# Shaping a nanobody against a bacterial cold-shock protein

Target, a bacterial cold-shock protein: MAERETGTVKWFSNEKGYGFIVAEERDEDLFVHYSEIDADGFKSLEENDRVEFSVGHTDKGPNAQEVRVIG

Starting nanobody: QLQLVESGGGLVQAGGSLRLSCTASGRVDDMGWFRQGPGKEREFVALILEDDGKTYYADSVKGRFTISRDNAKNTLYLQMNSLKSEDTAVYYCAAFIIDPDYGYVYMYWGKGTRVTVSS

Structure prediction before any mutation:
Amino acid sequence: MAERETGTVKWFSNEKGYGFIVAEERDEDLFVHYSEIDADGFKSLEENDRVEFSVGHTDKGPNAQEVRVIG
Amino acid sequence: QLQLVESGGGLVQAGGSLRLSCTASGRVDDMGWFRQGPGKEREFVALILEDDGKTYYADSVKGRFTISRDNAKNTLYLQMNSLKSEDTAVYYCAAFIIDPDYGYVYMYWGKGTRVTVSS
């Protein structure tokens, strides 16, 4: 069962389709691609959104997966 | 095709400084630095945006590291001050190429440059 973590969007560009999330429990920044945003319509994040996500492990390093805005 | 060549790594005592450089062989959009310490996964260090020059830093380096870019030389820099043993890592230059359809964000890596901070 994938562990969910919480964090805050540090930066995200809807035009560029990527950004970074500060993971509260890891004290590190995680890459997020727009395709990982779990939303019912437009896949977007705003700076300072509170999110929950799973951490994936890729050949490019860890990333945030299945990202959902909470709160 | 796209090549990223880092330089500037080496051995330095805690409290010291180093400046890393990375030259890109072709056009790139955003650029940044990542690092991989012993027994750790690669982690984000700093990013500078191509369009407005805005910078972002990992909390662990904020205030100590400064990212900058010379577009005329197609070169990225990382000024690292007040170095700590925790900064020991291979530092990787990263470049992003962004397709207008943003579903095509390609990330490229250099081969890395080793930084060792001794106490």

The target site centred on aromatic strand residues, Trp11, Tyr18, Phe20, Phe31 and His33, bordered by charged ones including Lys10, Glu15, Lys16 and Lys60. Numbering is sequential along each chain, not by an antibody scheme. Nothing was measured in a laboratory: every structure and outcome was computed.

## The His33 edge and the aromatic face

In round 1, with p.Tyr102His and p.Tyr104Asp installed, the nanobody was predicted to be a superior binder and became the working design. Binder Tyr102 had rested against target Glu15, while Tyr104 had no steady partner. The new His102 and Asp104 only grazed target Tyr34 and His33, respectively, which did not explain the gain.

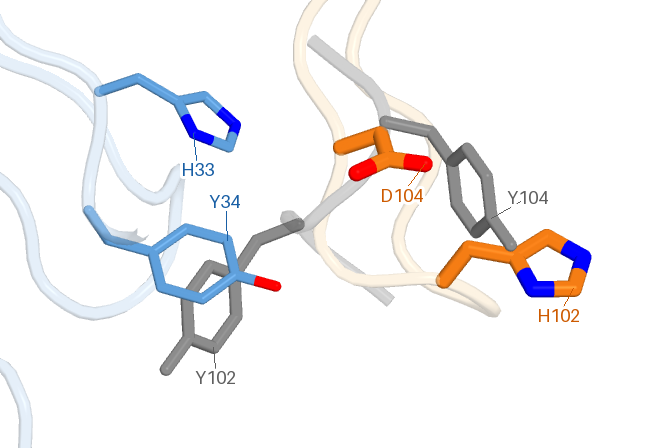
Replacements p.Tyr102His and p.Tyr104Asp near target His33 and Tyr34, with the old binder laid onto the new pose (old side chains gray, new orange, target blue). Throughout, dashed lines are the polar contacts of just the one model drawn; a bond that most other predictions lack is treated as absent in the text.

Round 2 paired p.Leu47Ile with p.Val105Phe, and the modelled interface was about equal to the working design's. Binder residue 47 exchanged target Trp11 for Tyr18, while the larger Phe105 kept target Tyr18 and added Phe31 and His33. The wider contact brought no net advantage, and neither replacement was kept.

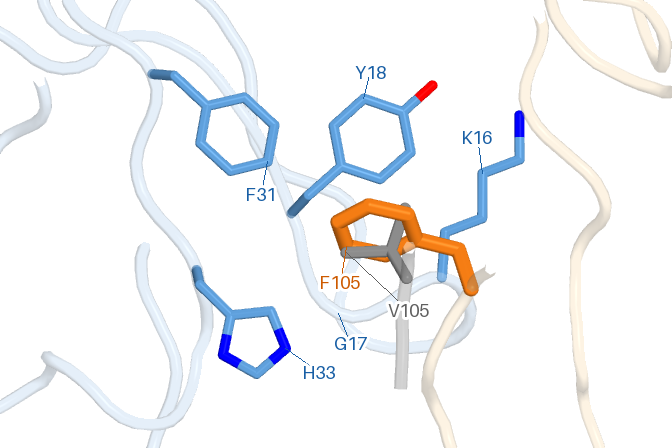
Replacement p.Val105Phe beside target Tyr18, Phe31 and His33.

## The Glu15–Lys16 loop and its neighbours

When round 3 introduced p.Asp30Ile, predicted binding weakened sharply. Binder Asp30 had made a salt bridge to target Lys16 and a hydrogen bond to Tyr18. An isoleucine side chain can make neither, perhaps explaining why the variant could not be placed reliably.

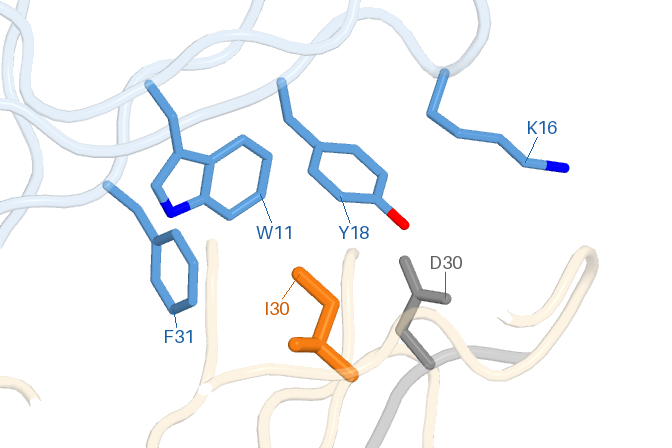
Replacement p.Asp30Ile with target Trp11, Lys16, Tyr18 and Phe31.

For the p.Pro100Tyr variant of round 4, predicted affinity improved, and the replacement was carried forward. Proline had made no lasting contact, whereas tyrosine lay against target Glu15 and Lys16, plausibly covering their aliphatic stems. Binder Val105 also gained target Phe31, His33 and a backbone hydrogen bond to Lys60, although binder Asp30 lost its packing against Lys16.

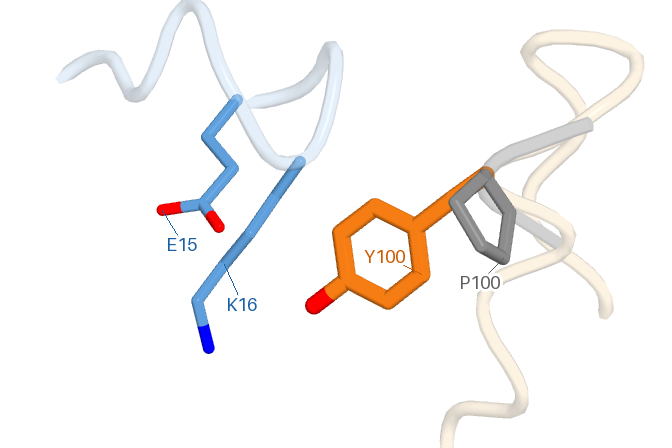
Replacement p.Pro100Tyr beside target Glu15 and Lys16.

With p.Asp51Ser and p.Ile98Thr in round 5, the nanobody was expected to be a far inferior binder. Ser51 lost the aspartate's salt bridge to target Lys16, while Thr98 still touched that lysine. The missing charge was a plausible cause, but neither replacement was tried alone.

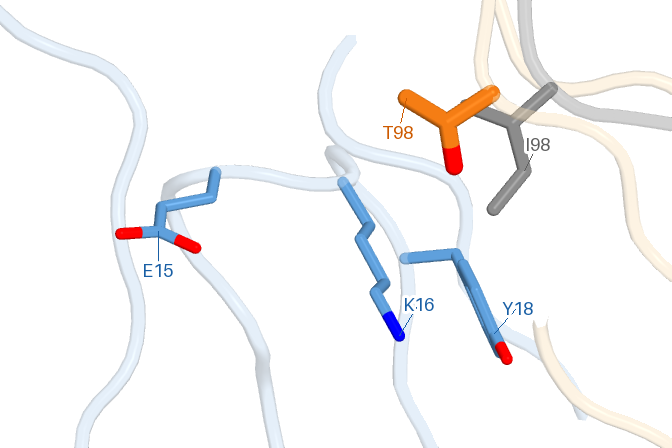
Replacement p.Ile98Thr near target Glu15, Lys16 and Tyr18.

Round 6 tried p.Asp104Thr, giving a computed interface worse than the working design's. Threonine hydrogen-bonded to target His33, which the aspartate had only brushed. However, binder Gly103 lost its backbone hydrogen bond to that histidine, and binder Val105 left target Phe31 and His33. The new bond apparently did not repay these losses.

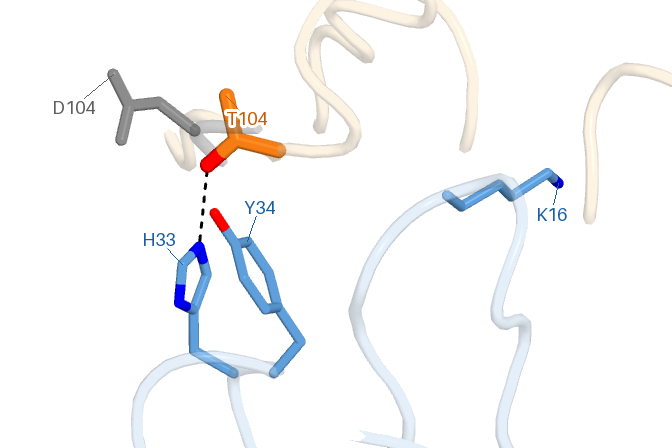
Replacement p.Asp104Thr with target Lys16, His33 and Tyr34.

Once p.Ile98Asp and p.Tyr100Arg were introduced in round 7, modelled binding weakened greatly. Binder Ile98 and Tyr100 had both leaned on target Lys16, the tyrosine also on Glu15. With both positions charged, no dependable arrangement emerged, and this round could not apportion the loss.

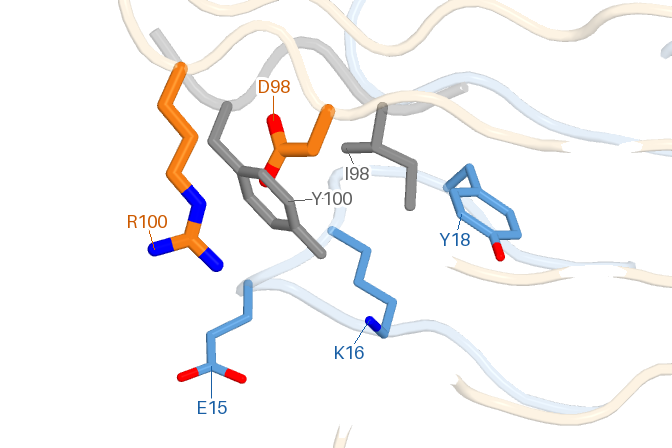
Replacements p.Ile98Asp and p.Tyr100Arg near target Glu15, Lys16 and Tyr18.

## The binder's long loop and its surroundings

For p.His102Leu in round 8, predicted affinity declined. Leucine, like histidine before it, merely skimmed target Tyr34, so the contacts offered no explanation.

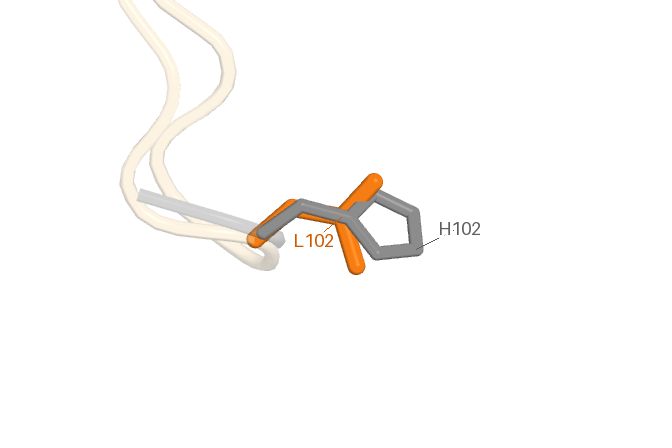
Replacement p.His102Leu, with no target residue near enough to draw.

Carrying p.Asp30Trp and p.Val105His, the round 9 nanobody was predicted to be a much poorer binder. Its placement was uncertain. Tryptophan removed the carboxylate that had engaged target Lys16 and Tyr18, while histidine put a polar ring where valine had nestled among target Tyr18, Phe31 and His33. Either could have contributed.

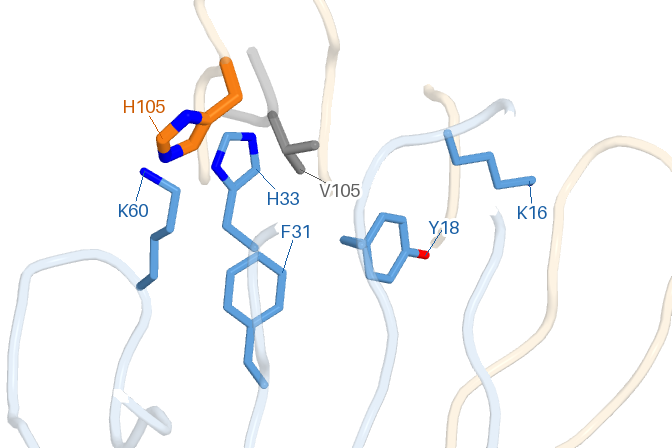
Replacement p.Val105His, laid onto the earlier pose, among target Tyr18, Phe31, His33 and Lys60.

Round 10 combined p.Tyr100His with p.His102Leu, and the modelled interface fell below the working design's. His100 retained target Glu15 but not Lys16, and Leu102 had no steady partner. Because the leucine had been unfavorable alone, the smaller ring at 100 could not be assigned the blame.

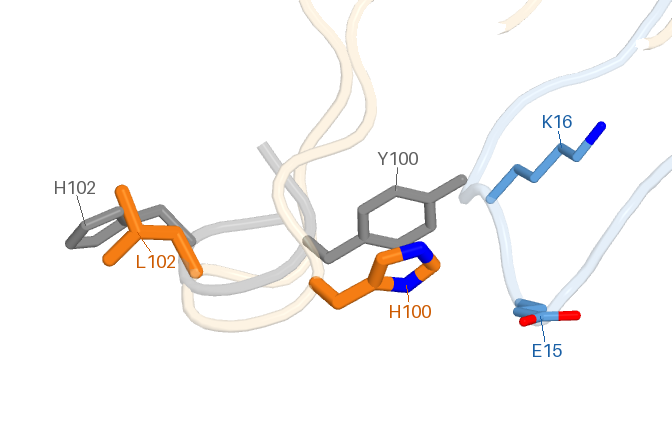
Replacements p.Tyr100His and p.His102Leu with target Glu15 and Lys16.

## Trp11 and the aromatic strands

When round 11 brought in p.Tyr56Val and p.Gly103Ser, binding was expected to weaken. Binder residue 56 moved from target Trp11 to Lys10. Residue 103 traded its backbone hydrogen bond with target His33 for a bond to the Asn14 backbone, and binder Phe96 and Val105 both lost target Phe31. Reduced aromatic contact may have been the cost of the pair.

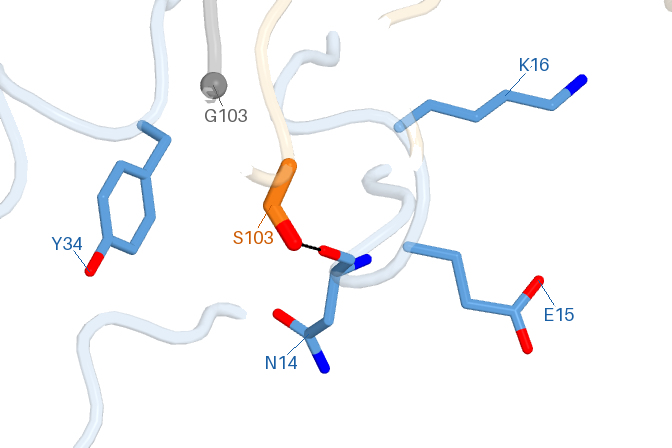
Replacement p.Gly103Ser near target Asn14, Glu15, Lys16 and Tyr34.

For round 12's variant, p.Leu49Ile with p.Val105Asp, computed affinity declined steeply. Ile49 preserved the contact with target Trp11. Asp105 formed a salt bridge to target Lys60 but abandoned Tyr18, Phe31 and His33, although binder Tyr106 picked up the last two. A carboxylate probably suited this aromatic patch poorly, though its effect was not isolated.

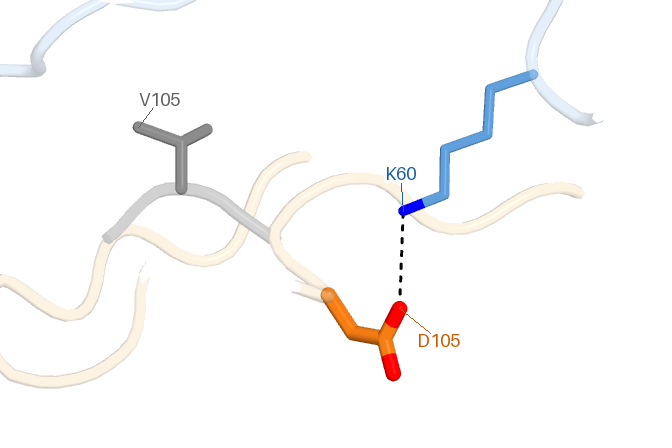
Replacement p.Val105Asp beside target Lys60, with the old binder laid onto the new pose.

With p.Tyr56Asp installed in round 13, the nanobody was modelled as a superior binder and became the working design. Tyrosine had simply rested on target Trp11. Aspartate hydrogen-bonded to that tryptophan and lay against target Lys10, forming a salt bridge. These interactions apparently outweighed the nearby negative charge of target Asp29.

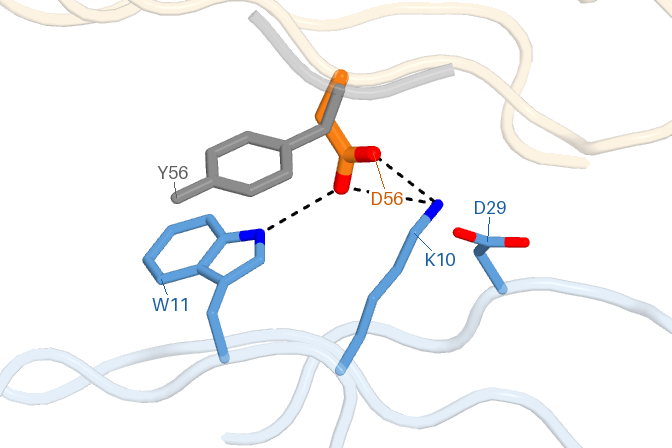
Replacement p.Tyr56Asp with target Lys10, Trp11 and Asp29.

Round 14 tried p.Phe96Asn, and the predicted interface was far worse than the working design's. The phenylalanine had contacted target Tyr18 and Phe31. A small polar amide presumably could not stand in for that ring, and no trustworthy complex emerged.

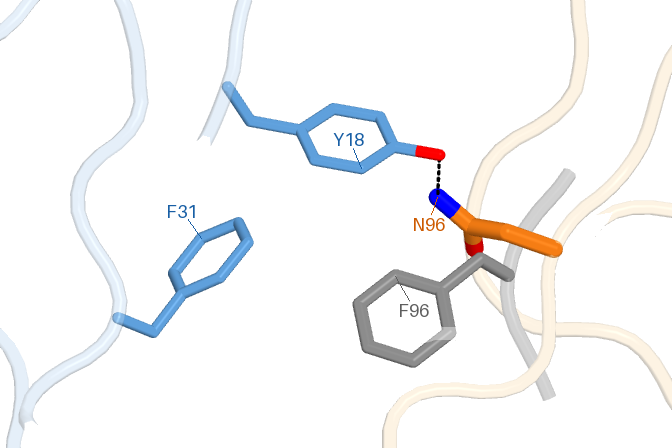
Replacement p.Phe96Asn beside target Tyr18 and Phe31.

## From His33 to Lys16

On introducing p.Gly103Thr in round 15, predicted binding weakened greatly. Glycine's backbone hydrogen bond to target His33 gave way to glancing contacts with target Asn14 through Gly17 and Tyr34. The serine variant had lost the same bond, suggesting that a side chain here disturbed the loop's fit.

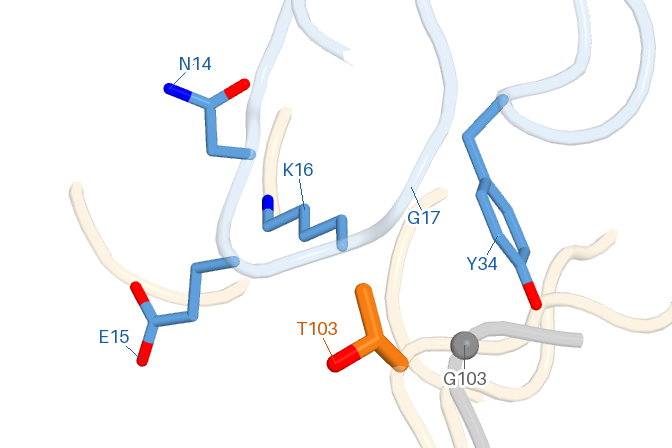
Replacement p.Gly103Thr near target Asn14 through Gly17 and Tyr34.

For p.Tyr100Arg alone, in round 16, expected affinity fell sharply. Arginine made a salt bridge to target Glu15 but gave up tyrosine's packing across Glu15 and Lys16, and binder Gly103 again lost its bond to target His33. A broad neutral ring seemed to suit this oppositely charged pair better than a cation.

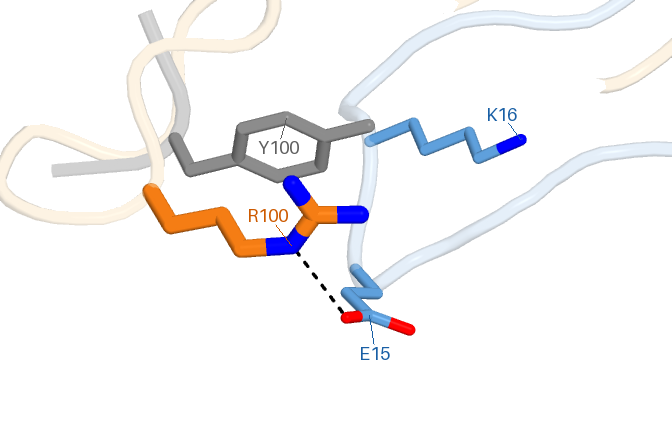
Replacement p.Tyr100Arg beside target Glu15 and Lys16.

With p.Asp30Ser in round 17, the nanobody was predicted to be a far inferior binder, with no reliable placement. Serine, though small and polar, could not supply aspartate's salt bridge to target Lys16. Together with the isoleucine and tryptophan variants, this pointed to a need for the carboxylate.

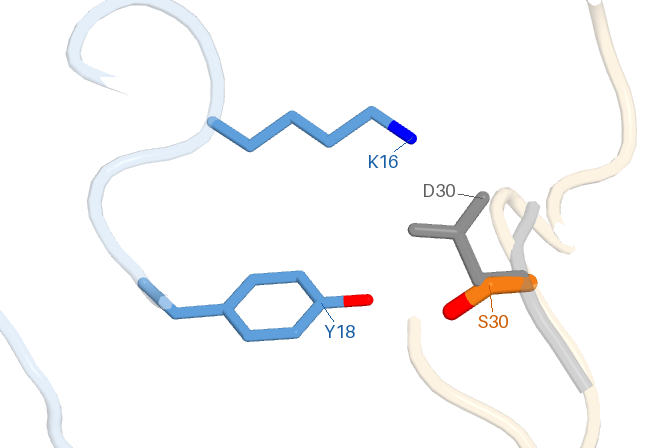
Replacement p.Asp30Ser, laid onto the earlier pose, near target Lys16 and Tyr18.

Round 18 tried p.Ile98Asp alone, and the computed interface was far worse than the working design's. Isoleucine had lain against target Lys16. Although aspartate could in principle pair with lysine, the complex became uncertain, suggesting that this position called for packing rather than charge.

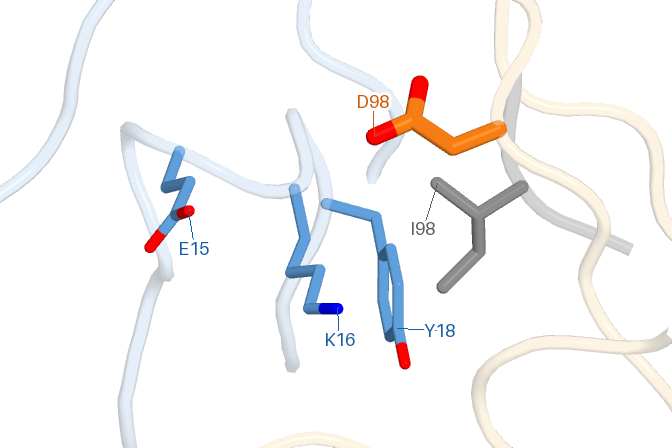
Replacement p.Ile98Asp with target Glu15, Lys16 and Tyr18.

## The whole interface

The best design came from round 13 and carried p.Tyr56Asp, p.Pro100Tyr, p.Tyr102His and p.Tyr104Asp. Its interface was confidently modelled, and its predicted binding was far better than at the start.

Final nanobody: QLQLVESGGGLVQAGGSLRLSCTASGRVDDMGWFRQGPGKEREFVALILEDDGKTDYADSVKGRFTISRDNAKNTLYLQMNSLKSEDTAVYYCAAFIIDYDHGDVYMYWGKGTRVTVSS

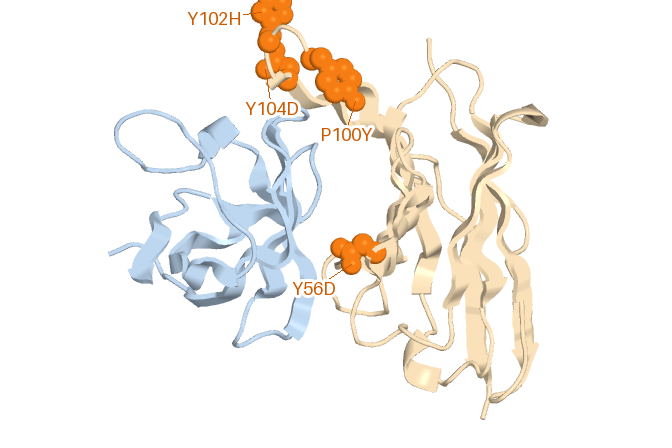
The final complex, target pale blue and binder pale orange, with side chains that differ from the start as orange spheres.

The predictions favored a binder that surrounded target Lys16 with two kinds of side chain: carboxylates at 30 and probably 51, and packing surfaces from Ile98 and Tyr100. They also favored aspartate at binder position 56, facing target Lys10 and Trp11. Against target Tyr18 and Phe31, they preferred binder Phe96 and, less certainly, a nonpolar residue at 105, with Gly103 keeping its backbone bond to target His33. Binder His102 and Asp104 fared better than leucine and threonine, respectively, despite scant contact.

The changes to avoid were removing the charge at binder position 30, making 96 small and polar, placing aspartate at 98 or arginine at 100, and adding a side chain at 103. A new salt bridge or hydrogen bond was generally a poor trade when contact with target Phe31 or His33 was disturbed.